The binder covers a largely hydrophobic surface of an aspartate/glutamate/uridylate kinase domain-containing protein from the Parcubacteria group, where a helix lies beside a few strands and loops. The binder has 65 residues and meets this surface mainly with its second helix and third strand.

Target sequence: MPRRNCFVKISGDLFLRDDVHEWISELAKEYFMVVCIGGGTQINQAFMRAGLPVGVHGPLGRETATLEERQLARNILEQNQARFQDVLAEKGIPASVVIPELDVATVTCPVNGDQYTLTAYLGFDILYVATTKDRLAAKQEYFADYPKIKVRGFPP

Starting binder: MPKIKIVPPEDLADALDDDDDDVIYVVLNPYSPIWDVIYGLQNDDDDEAFVRRVLKEILDYVKKQ

All structures here are computed, and the effect of each replacement is likewise inferred from prediction, not measured. Replacements are always in the binder, and each mutant is compared with the parent sequence, the best design up to that point.

The first mutant is W35N, in the third strand, where the tryptophan packs on target T119 and hydrogen-bonds to its backbone. Following W35N, the binder is predicted to bind about as tightly as the parent sequence. The asparagine only grazes target D103 and Y116, and binder P33 loses its packing. The tryptophan appears dispensable, though the contacts do not explain why these losses cost so little.

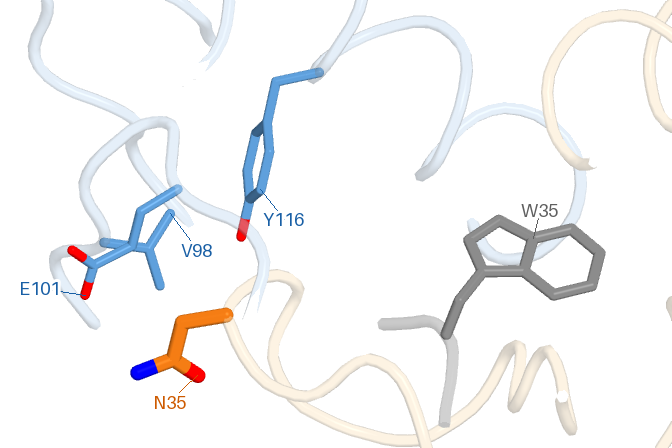
W35N near target V98, E101 and Y116, with the old binder laid onto the new pose, the old side chain gray, the new one orange and target residues blue. Here and below, any dashes link polar atoms that lie close in one sampled model; the text goes by what most predictions agree on, which may be fewer bonds.

P33Y and V51W come together. The strand proline rests on target G123 and F124, and the helix valine sits among target L102, V104, V107 and C109. If both are made, binding is likely to be poorer. Y33 keeps the proline's partners, while W51 trades L102 and V107 for V111, and binder V37 and V54 lose target V104. The bulky indole may push its neighbors away, but its effect cannot be separated from the tyrosine's.

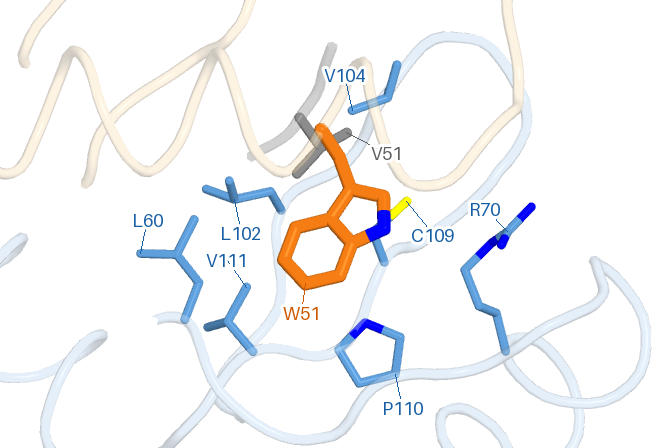
V51W with target L102, V104, C109 and V111 among the residues drawn.

L59R replaces a helix leucine that packs on target Q115 and L118. In this event, affinity will probably fall sharply. The mutant yields no reliable bound structure, so its contacts cannot be read. A long, charged side chain is plausibly a poor fit for a site that holds a compact, nonpolar one.

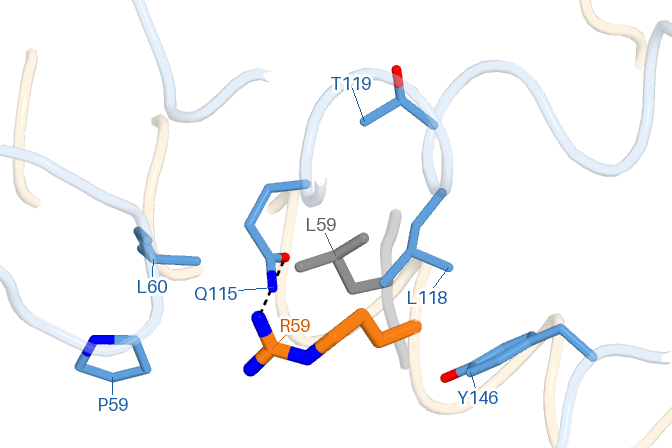
L59R near target L60, Q115, L118 and T119.

F50Y adds a hydroxyl to a helix phenylalanine lying against target V104. This variant is predicted to bind worse. The tyrosine keeps V104 and adds V107, while binder P33 loses target G123. These contacts offer no clear explanation, although a hydroxyl beside valines could be awkward to accommodate.

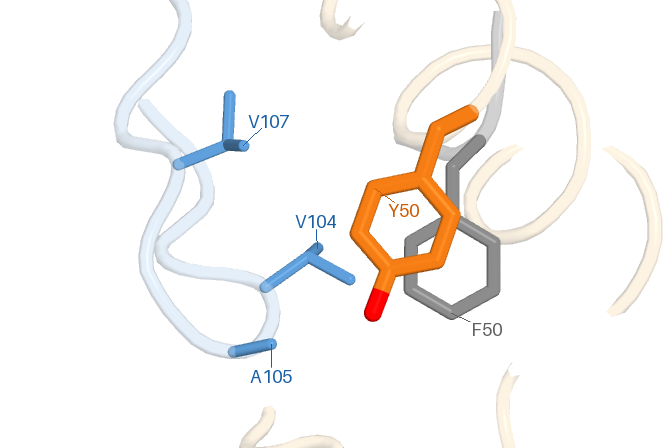
F50Y beside target V104, A105 and V107.

P33G and W35F alter the proline on target G123 and F124 and the tryptophan on target T119. The binder with both is a stronger predicted hit than the parent sequence. F35 packs on T119 without the hydrogen bond, and G33 only brushes T119, A120, G123 and F124. A more flexible backbone and a smaller ring may let the strand settle better, though neither replacement is tested alone. Both enter the parent sequence.

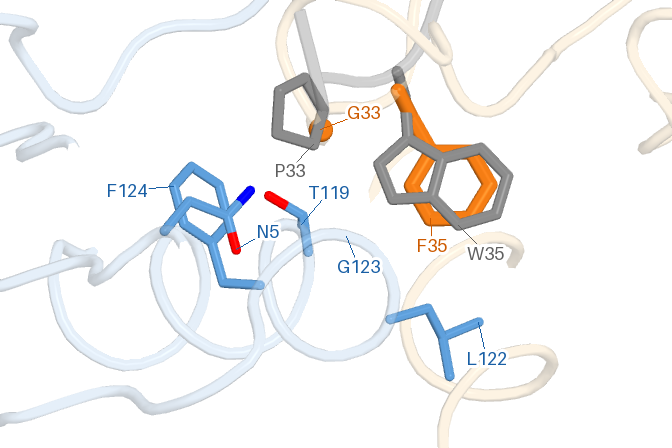
P33G and W35F with target N5, T119, L122, G123 and F124.

G33D and E48R change that lightly touching glycine and a helix glutamate that hydrogen-bonds to target T64 and packs on C109. Following these replacements, the binder is expected to bind far less tightly. D33 hydrogen-bonds to target N5 and packs on G123 and F124. R48 forms a salt bridge with target E63 but also lies close to target R70. Repulsion between the arginines, or the cost of placing aspartate against a nonpolar patch, could outweigh the new bonds.

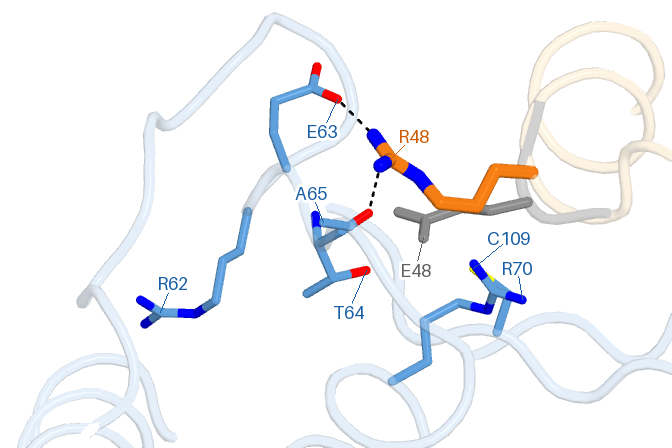
E48R near target E63, T64, R70 and C109.

L55F enlarges a helix leucine that touches target L60, L102 and V111. If it is made, binding is likely to be comparable. The ring keeps those partners and reaches Q115, Y116 and T119 as well. The site seems to have room for either hydrophobic residue, but the added contact brings no evident gain, and leucine stays.

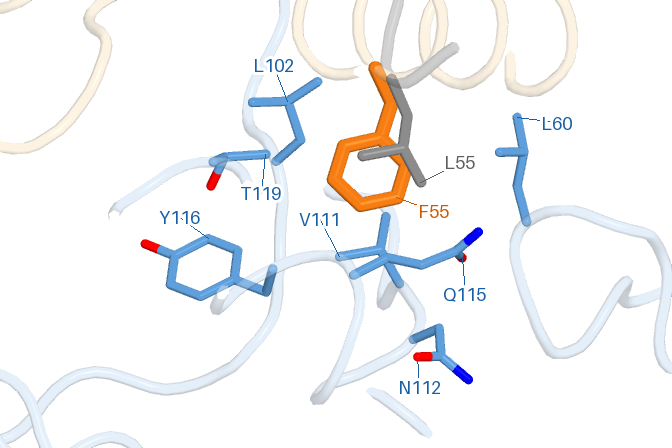
L55F among target L60, L102, V111, Q115, Y116 and T119.

I34F changes a strand isoleucine that packs only on target Y116. With this replacement, affinity will probably increase. The phenylalanine keeps Y116 and adds target F7, V34, A120 and F124. It likely fills a hydrophobic, partly aromatic pocket that isoleucine is too short to occupy. Here the gain belongs to a single replacement, which joins the parent sequence.

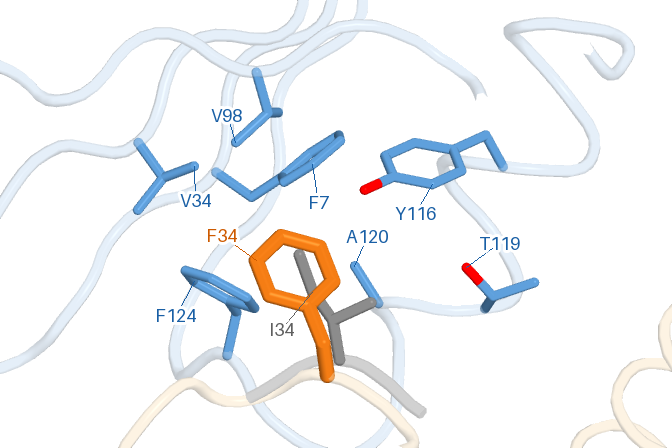
I34F among target F7, V34, Y116, A120 and F124.

L28Q and F34M replace a second-strand leucine on target L122 and the phenylalanine in that pocket. The variant is predicted to bind much worse. Q28 makes only glancing contact with target L122 and G123, and M34 keeps Y116, A120 and F124 but loses F7 and V34. Hydrophobic packing thins at both sites, and either or both may be responsible.

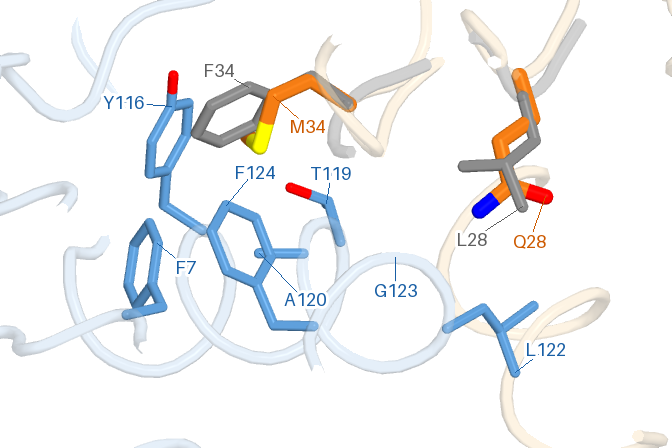
F34M and L28Q with target F7, Y116, A120, L122 and F124 among the residues drawn.

Y39P and Q65I affect a strand tyrosine on target A105 and the terminal glutamine on target L122. The binder with this pair is a comparable predicted hit. P39 has no lasting contact, I65 still packs on L122, and binder E48 loses its salt bridge to target R70. These contacts may be peripheral, unless a gain and a loss cancel. The parent sequence is unchanged.

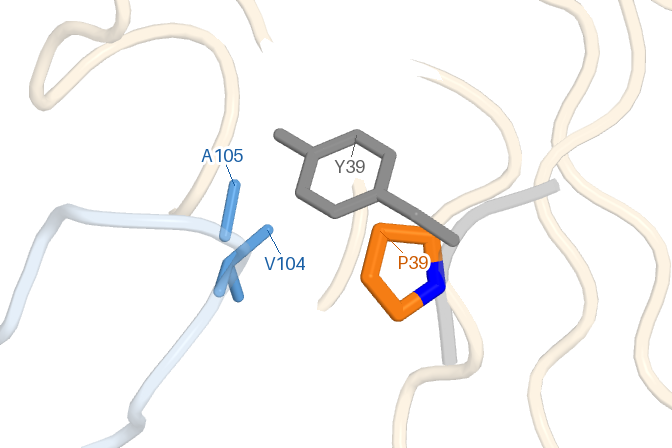
Y39P beside target V104 and A105.

D18A and K64E change a loop aspartate and a helix lysine, neither in steady contact with the target. Following both, the binder is expected to bind as tightly as the parent sequence. The new residues also stay clear of the target, which probably explains why removing one charge and reversing another matters so little.

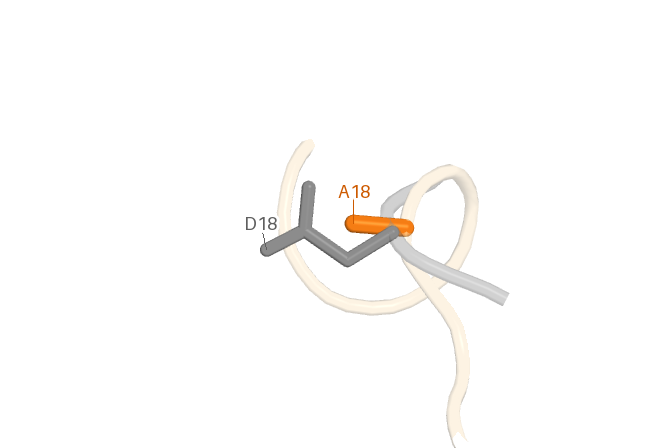
D18A, with no target residue close enough to be drawn.

F34L and R52F replace the pocket phenylalanine and a helix arginine that hydrogen-bonds to the backbone of target L60 and R62. If both are made, binding is likely to be comparable. L34 holds target F7, A120 and F124 but loses V34 and Y116, while F52 packs on L60, G61, C109 and V111. New packing at 52 may offset a less filled pocket, or both replacements may simply be tolerated. Neither is kept.

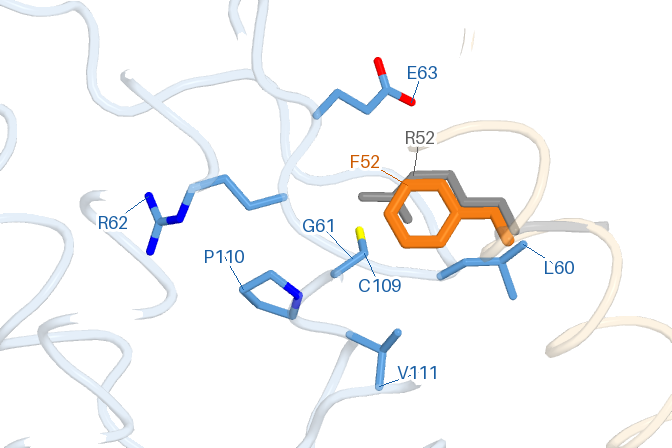
R52F near target L60, G61, R62, C109 and V111.

L59Y and K63L change the leucine on target Q115 and L118 and a helix lysine that skims target Y146. In this event, affinity will probably decrease greatly. Y59 keeps both partners, adds target L60 and hydrogen-bonds to the Q115 backbone, and L63 packs on Y146. The contacts do not account for the drop. Together with L59R, it suggests that position 59 resists larger, more polar side chains, although K63L may contribute.

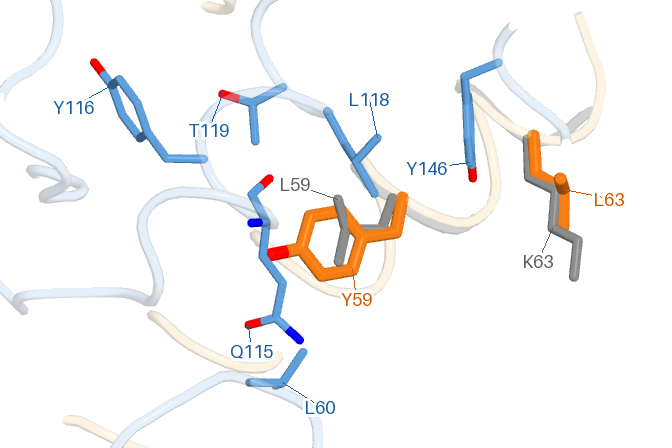
L59Y and K63L with target L60, Q115, L118 and Y146 among the residues drawn.

D22N neutralizes a loop aspartate that has no persistent target contact. The variant is predicted to bind about as well. The asparagine makes none either. The salt bridge from binder E48 to target R70 disappears again, hinting that it is not essential.

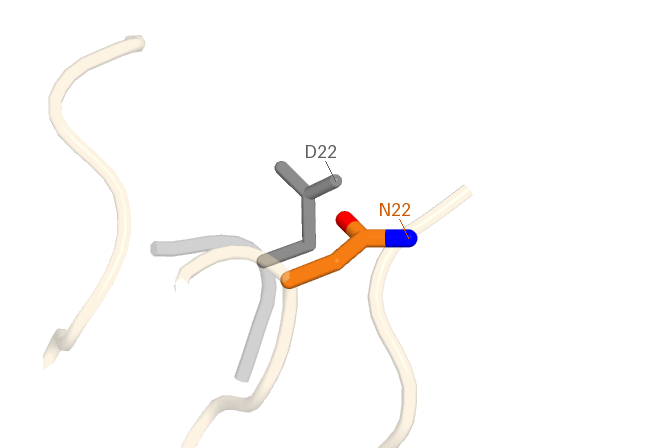
D22N, which has no target residue near enough to show.

E48T shortens the glutamate that hydrogen-bonds to target T64, pairs with R70 and packs on C109. The binder with E48T is a comparable predicted hit. The threonine packs on R70 and C109, and binder R52 gains a salt bridge to target E63 while losing its bond to the R62 backbone. Binder V37 and Y39 lose their packing. A negative charge at 48 thus seems optional, perhaps because the neighboring polar contacts can rearrange. Glutamate stays.

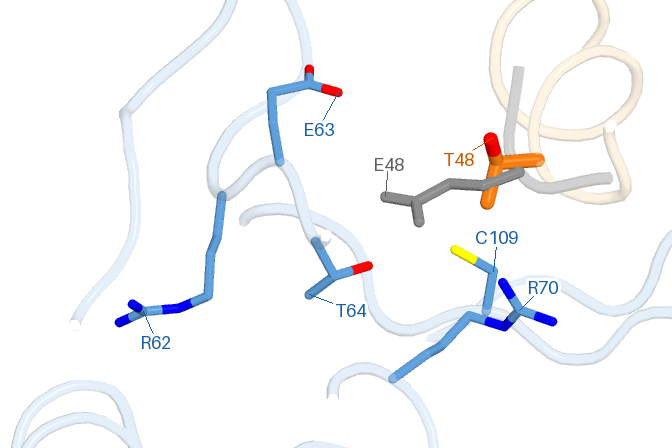
E48T near target E63, T64, R70 and C109.

D46V and F50V replace a loop aspartate that grazes target T106 and V107 and the phenylalanine on target V104. Following this pair, the binder is predicted to bind more tightly. V46 packs on target V104, A105 and V107, while V50 has no steady contact, and target L102 now meets binder V54 instead of L55. Valine plausibly suits this nonpolar patch better than a carboxylate, and a smaller residue at 50 may give it room, but the two effects are not separated. Both are carried forward.

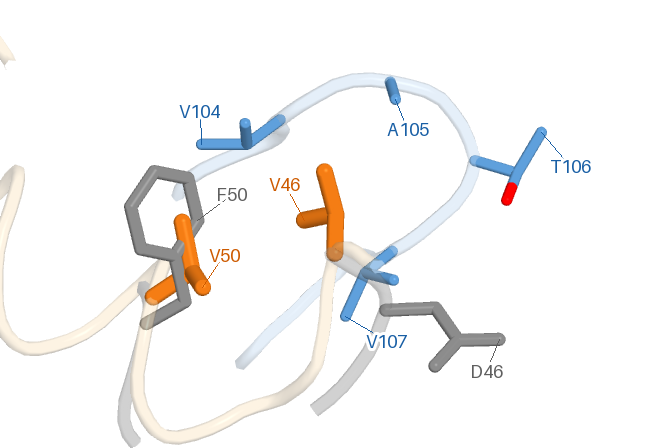
D46V and F50V beside target V104, A105, T106 and V107.

This last mutant is the best design overall. It carries P33G, I34F, W35F, D46V and F50V, has a confidently modelled interface, and is predicted to bind far better than the starting binder.

Final binder: MPKIKIVPPEDLADALDDDDDDVIYVVLNPYSGFFDVIYGLQNDDVDEAVVRRVLKEILDYVKKQ

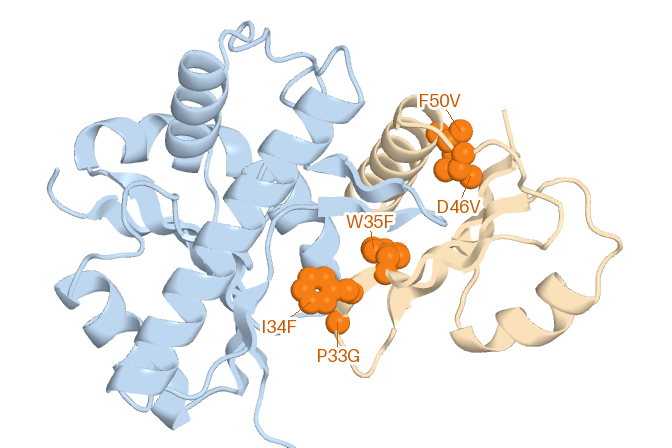
The whole final complex, with the target pale blue, the binder pale orange and side chains that differ from the start as orange spheres.

For this target, the predictions favor well-fitted hydrophobic side chains. The clearest preference is for phenylalanine over isoleucine at binder 34, in the pocket of target F7, V34, Y116, A120 and F124, flanked in the best design by glycine at 33 and phenylalanine at 35. Valines at binder 37, 46, 51 and 54 cover the patch around target V104, and binder 55 accepts leucine or phenylalanine against target L60 and V111. Binder I58 and L59 hold the target helix at Q115, L118 and T119, while binder L28, Y61 and V62 gather around target L122. The polar contacts of binder 48 and 52 appear negotiable, and positions 18, 22 and 64 seem to matter little.

The predictions argue against arginine at binder 59 and tyrosine at 50. With less certainty, since each came with a second replacement, they also disfavor tyrosine at 59, tryptophan at 51, glutamine at 28, methionine at 34, aspartate or tyrosine at 33, leucine at 63, and a positive charge at 48 beside target R70. Extra contacts alone do not reliably improve predicted binding.